User: What surface does this minibinder cover on the bacterial Plasmid pRiA4b Orf3-like domain-containing protein?

Target: MEKQYLLKVYPAKKSRVAWRKIEICGNDTLTDLCTIILDAFNFDHNHFYEFCMDNRPYSNNAYTIDRDTDYPEINIVIDTMELYEKQKISLHYDFGDDWMFTIDVVKIVSVENYFKPHVIGSKGKVKQY

Starting binder: SEAEDLAFIRAAYVPFRAARREIREAGGLGPLTPEQLEAIEEFAEVLPEYRRRRKERKARARQ

This is the structural model for those sequences.
């Protein structure tokens, strides 16, 4: 049995203008989650980032990642993080431009089979630069 | 260049990342070690220069 996560992701200051809905299985990693979020908004993949699990940037419950360096956080599996419905998570992407995304955990269900992360809904666009 | 700016900040980012991991693994409990505080403070000290370099590079790119 696998867990499937339905997530709604939006720039924290533009939640009514732009968002994406994403489905991802729980045996994928935080790196995979960041990748699908950045791809969904057509952002590059060239910067450091940090996930804060209580939706408070720089909080103590944070996963700080540099995908270009072999470091344990690259491989943290989503199912190990004990996510719950209605949880809000922040993604701080690019410490130079301070992109802040809010990730709403909308629904968690059990499924029989793995599938790759994918976008199932979208609204609006934002420009990274 | 963007690669040079990333290399500049990576030296401070590596200890910062390690400190953030240690704080999380400890459950956010207790006082930070001197080493963790130093890593966090050093990263905070280099960010303004990193952001300044980013801003200058963007301004030149519009030329």
């Amino acid at each position: 049995m696998e867990k499937q996560y339905l997530l709604k992701v939006y720039p924290a200051k533009k939640s009514r203008v732009a968002w994406r809905k994403i489905e991802i299985c729980g045996n994928d990693t935080l790196t995979d989650l960041c990748t699908i979020i950045l791809d969904a908004f057509n952002f590059d993949h060239n910067h450091f980032y940090e996930f804060c699990m209580d939706n408070r940037p720089y909080s103590n419950n944070a996963y700080t990642i540099d995908r270009d360096t072999d470091y344990p956080e690259i491989n943290i599996v989503i199912d190990t993080m004990e996510l719950y419905e209605k949880q809000k998570i922040s993604l701080h992407y690019d410490f130079g431009d301070d992109w802040m995304f809010t990730i709403d955990v909308v629904k968690i269900v059990s499924v029989e089979n793995y599938f790759k992360p994918h976008v199932i809904g979208s609204k609006g666009k934002v420009k990274q630069y | 260049s963007e690669a040079e700016d990333l290399a500049f900040i990576r030296a401070a980012y590596v200890p910062f990342r390690a400190a953030r991991r240690e704080i999380r693994e400890a459950g956010g409990l207790g006082p930070l070690t001197p080493e963790q505080l130093e890593a966090i403070e050093e990263f905070a000290e280099v960010l303004p220069e990193y952001r300044r370099r980013r801003k200058e590079r963007k301004a030149r790119a519009r030329q």

Expert: Its two helices lie across strands and loops where the target's aromatic F48, Y58 and F95 sit among acidic residues, including E50, D66 and D97. All structures and effects described here are computed predictions, not measurements. Each candidate is compared with the template, the best design so far.

User: What does Y50R do in helix 2?

Expert: It is expected to reduce affinity greatly. The binder's Y50 rests against target G96, whereas the arginine candidate cannot be placed reliably on the target. A flat ring may suit this loop better than a flexible, charged side chain.

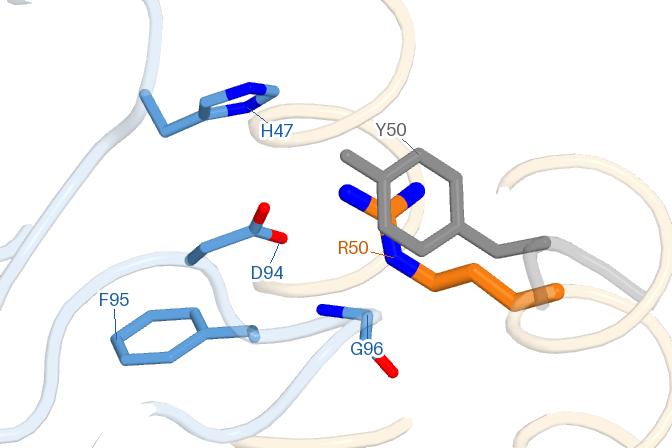
Y50R is shown near target H47, D94, F95 and G96, with the old side chain gray, the new one orange and target residues blue. Each close-up shows one of several predicted models, with close polar atoms joined by dashes; the description keeps to bonds found in a majority of the models.

User: And R51K, next door?

Expert: This mutation is expected to enhance affinity, and it enters the template. Lysine keeps arginine's hydrogen bond to the target's F95 backbone and its salt bridge to D98, but loses the packing on G96. Among other shifts, binder Y13 gains a hydrogen bond to target E50, so the benefit may be indirect.

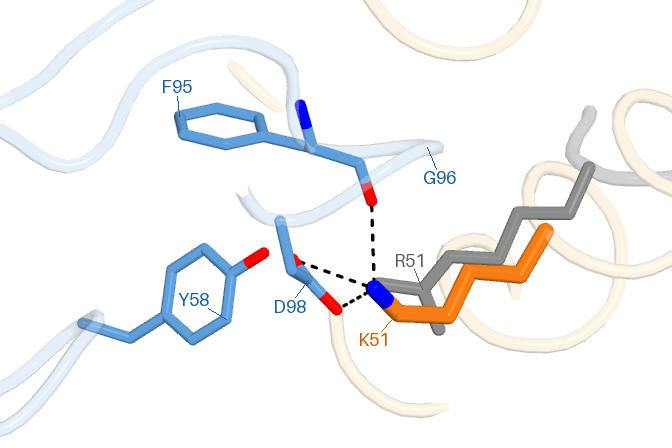
R51K is shown with target Y58, F95, G96 and D98.

User: What about F16L with R54A?

Expert: A large reduction in affinity is expected. The binder's F16 lies against target Y58, while leucine finds no steady partner. Alanine only grazes target G96, giving up arginine's hydrogen bond to H47 and salt bridges to D94 and D97. Either mutation could be responsible.

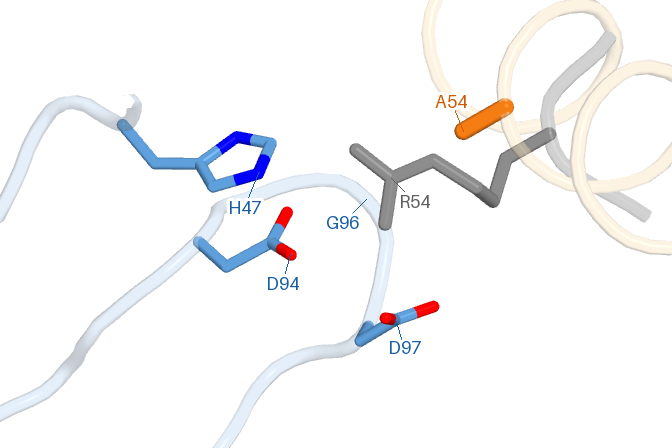
R54A is shown with target H47, D94, G96 and D97.

User: How does R10H fare in helix 1?

Expert: It is expected to reduce affinity. Histidine still touches target F48 and D68, but a hydrogen bond replaces the salt bridge to D68. This acidic loop probably prefers arginine's reach and dependable positive charge.

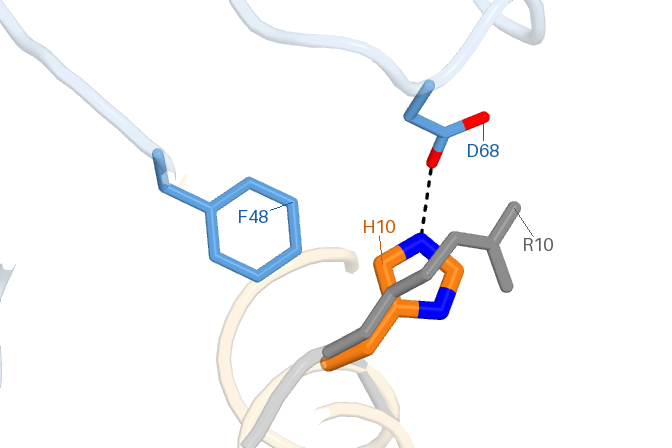
R10H is shown beside target F48 and D68.

User: What happens with R21I and F43K?

Expert: The pair is expected to reduce affinity sharply. In the template, binder R21 forms a salt bridge with target D66, and binder F43 leans on target Y58. The mutations remove a charge from the first site and add one to the second, and no reliable bound arrangement emerges.

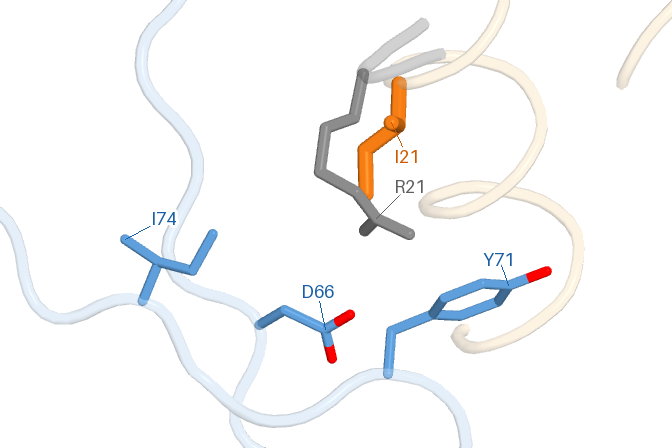
R21I, overlaid on the earlier design's pose, is shown near target D66, Y71 and I74.

User: And A44F with R54D?

Expert: This candidate is expected to enhance affinity and becomes the template. Where alanine has no steady contact, binder F44 reaches target Y58. Binder D54 stays against target G96, but trades salt bridges with D94 and D97 for an approach between like charges. Added aromatic packing may outweigh that repulsion, though neither mutation is tested alone.

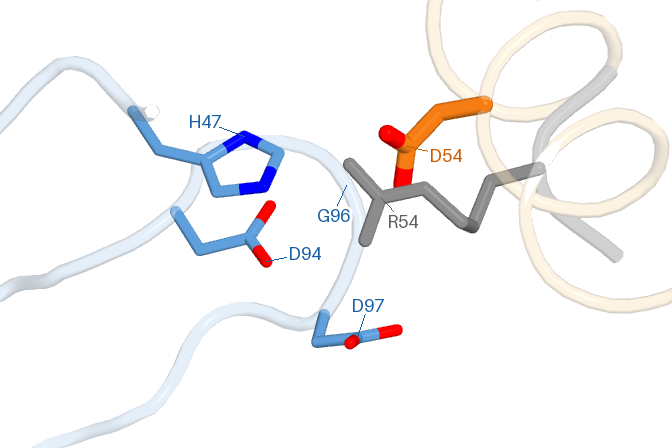
R54D is shown among target H47, D94, G96 and D97.

User: What do Y13L and R17V do in helix 1?

Expert: Together they are expected to reduce affinity greatly. Leucine keeps tyrosine's contacts with target F48 and F95 but loses both packing and a hydrogen bond with E50. Valine touches target T64 and F48, without arginine's salt bridge to D66. The lost tyrosine is a plausible cause, but this pair cannot establish that.

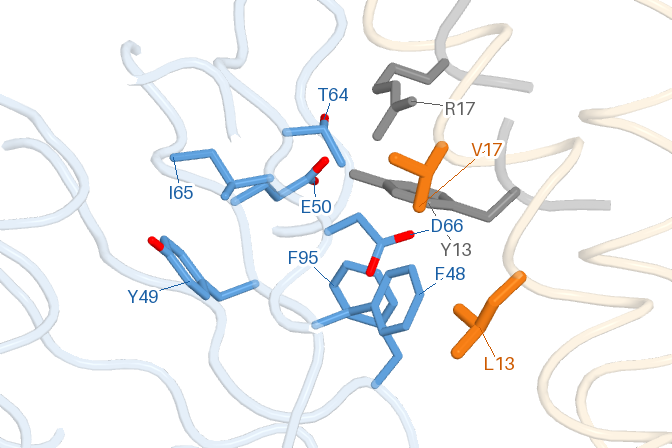
Y13L and R17V are shown with target F48, E50, T64, D66 and F95.

User: What about F43K alone?

Expert: A steep reduction in affinity is expected. Binder F43 now sits against target Y58 and F95, and with lysine the binder's placement becomes uncertain. This aromatic patch seems to tolerate a charge poorly at this position, which could also account for the result with R21I.

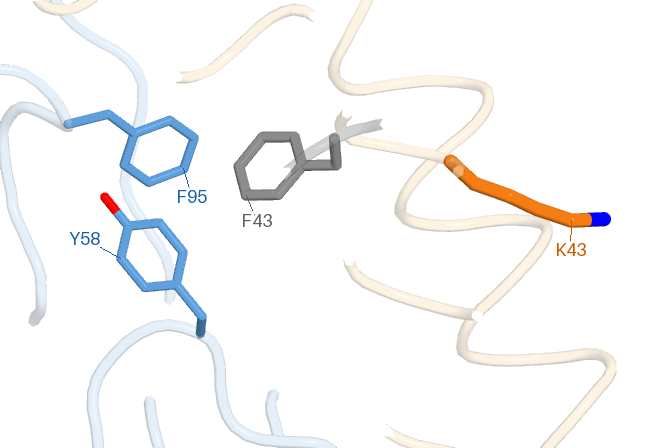
F43K, overlaid on the earlier design's pose, is shown with target Y58 and F95.

User: How about E2N with F44L?

Expert: Expected affinity is essentially unchanged, so the template stays. Binder E2 touches target N46, and asparagine hydrogen-bonds to that residue's backbone. Leucine loses phenylalanine's contact with target Y58. Either the effects offset each other, or the ring at binder position 44 matters less than its contact suggests.

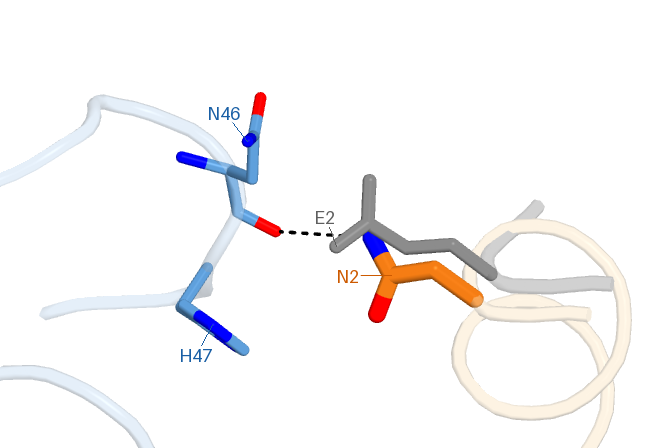
E2N is shown beside target N46 and H47.

User: And I9L with R17V?

Expert: These are expected to enhance affinity, and both carry forward. Isoleucine touches target F48, while leucine also reaches F95. Valine keeps the contact with target T64 and exchanges D66 for Y71, which binder A18 now touches too. Broader nonpolar packing may explain the gain. Since R17V is tolerated here, Y13L looks the likelier cause of the earlier loss.

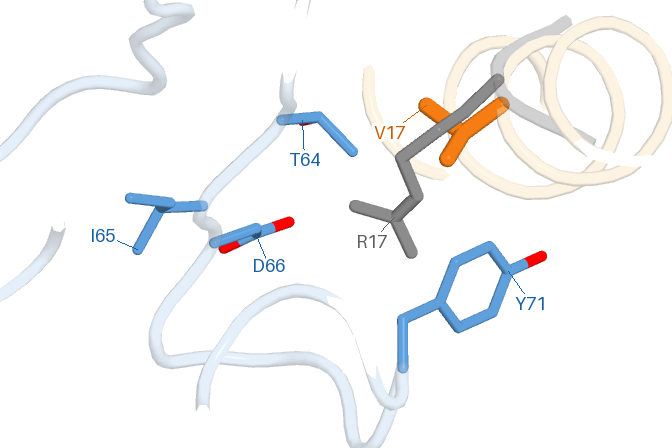
R17V is shown with target T64, I65, D66 and Y71.

User: What follows from Y13N and F43L?

Expert: They are expected to reduce affinity severely. Binder Y13 lies against target F48, E50 and F95 and hydrogen-bonds to E50 and T64, while asparagine retains only F48. Leucine at binder position 43 merely brushes target Y58. Both replacements are probably too small to fill the space the rings occupy.

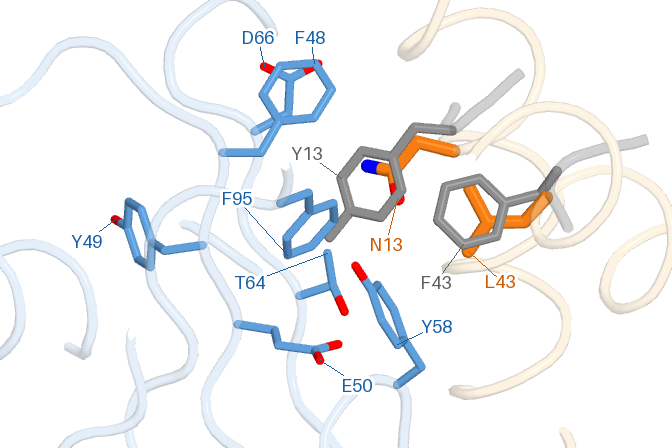
Y13N and F43L are shown with target F48, E50, Y58, T64 and F95.

User: What about F44P with Y50M?

Expert: Affinity is expected to be much reduced. Proline drops the contact with target Y58, while methionine touches target F95 just as tyrosine now does. Proline may distort helix 2, or binder position 50 may need its ring; the contacts do not settle which.

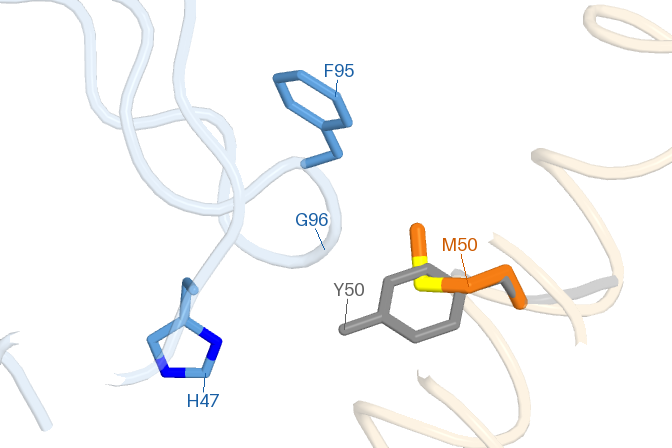
Y50M is shown near target H47, F95 and G96.

User: What does V14Y do in helix 1?

Expert: It is expected to leave affinity about the same and is not kept. Valine rests on target Y71 and hydrogen-bonds to it through the binder's backbone. Tyrosine instead meets target F48, R67 and D68, apparently an even exchange.

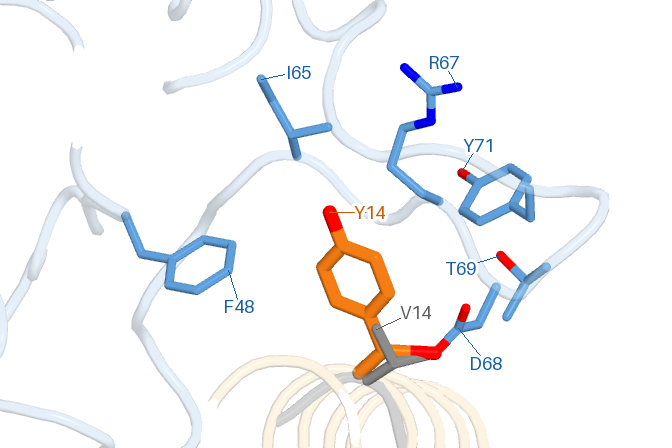
V14Y is shown with target F48, R67, D68 and Y71.

User: And Y13T with L47K?

Expert: This candidate is expected to reduce affinity. Threonine still touches target F48 and F95 but loses the hydrogen bonds to E50 and T64. On helix 2, lysine gives up leucine's contact with target Y58 for a hydrogen bond to the F95 backbone and a salt bridge to D98. The new polar contacts seem insufficient to cover the losses.

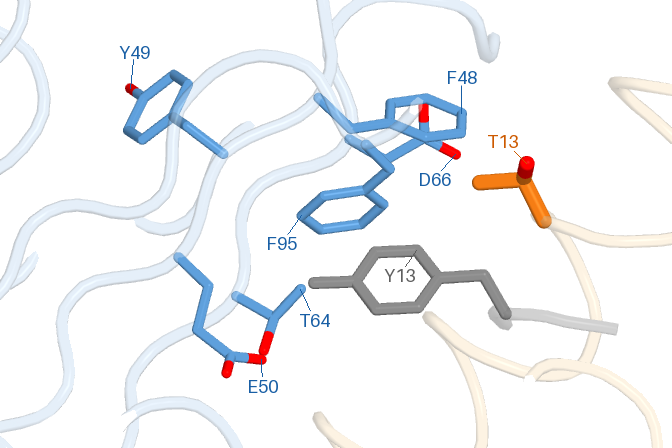
Y13T is shown with target F48, E50, T64 and F95.

User: How do V17L and K58R fare?

Expert: A reduction in affinity is expected. Leucine keeps valine's contact with target T64 but meets I65 instead of Y71. Near the end of helix 2, lysine pairs with target D94 and D97, whereas arginine pairs only with D97. Both mutations preserve chemical class, so shape may matter at one or both sites.

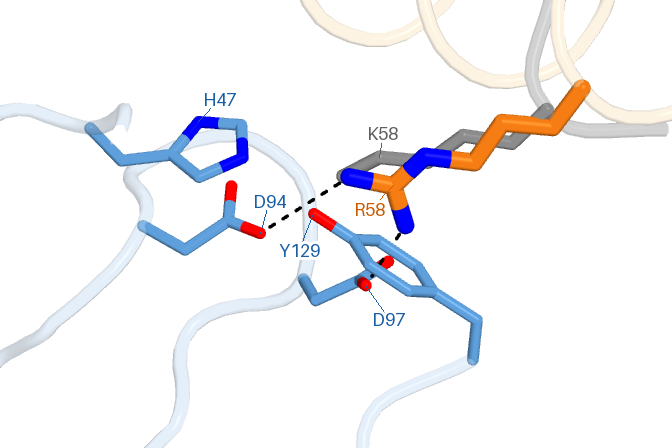
K58R is shown with target H47, D94, D97 and Y129.

User: What about L9W with I23N?

Expert: They are expected to reduce affinity greatly. Tryptophan touches target F48 and F95 as leucine does, and asparagine loses only a glancing contact with target N60. However, binder L6 and R10 both lose their packing on target F48, suggesting that the bulky ring crowds its neighbours.

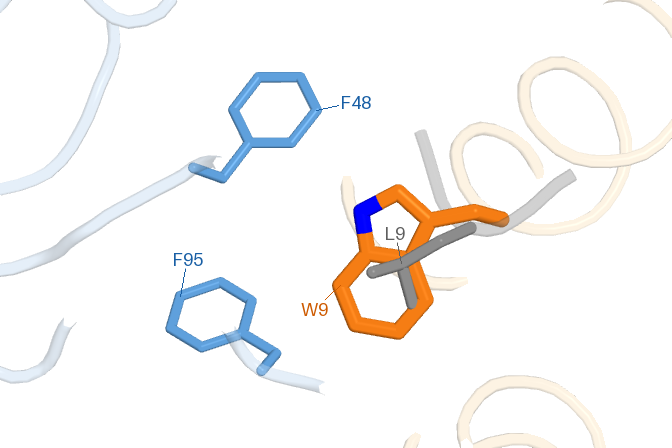
L9W is shown beside target F48 and F95.

User: Which design comes out best overall?

Expert: The template carrying I9L, R17V, A44F, R51K and R54D, which together are expected to enhance affinity greatly over the start.

Its sequence is: SEAEDLAFLRAAYVPFVAARREIREAGGLGPLTPEQLEAIEEFFEVLPEYKRRDKERKARARQ

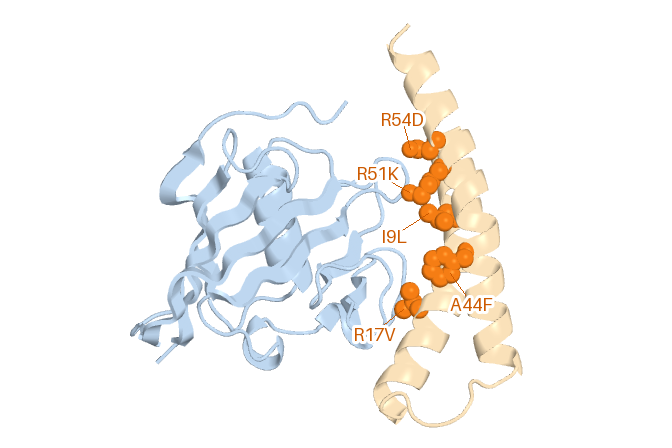
The whole final complex is shown with the target pale blue, the binder pale orange and the side chains that differ from the start as orange spheres.

User: What does this target want from a binder?

Expert: The predictions favor close nonpolar packing on its aromatic residues. On binder helix 1, that means L9 and Y13 against target F48 and F95, with the tyrosine also hydrogen-bonding to E50 and T64, and a compact V17 against target T64 and Y71. Binder F16, F43, F44 and L47 surround target Y58, and binder Y50 covers target F95.

Around this core, they favor positive side chains: binder R10 near target D68, K51 at D98, and K58 between D94 and D97. Binder R20 and R24 pair with target E50 and E73, though neither is varied. Binder position 54 need not be positive, at least alongside F44, and positions 2, 14 and 44 allow some variation.

The predictions most clearly disfavor a positive charge in place of the rings at binder positions 43 and 50, with a smaller penalty for histidine at 10. With less certainty, because the mutations come in pairs, they also argue against smaller side chains at 13, tryptophan at 9 and proline within helix 2.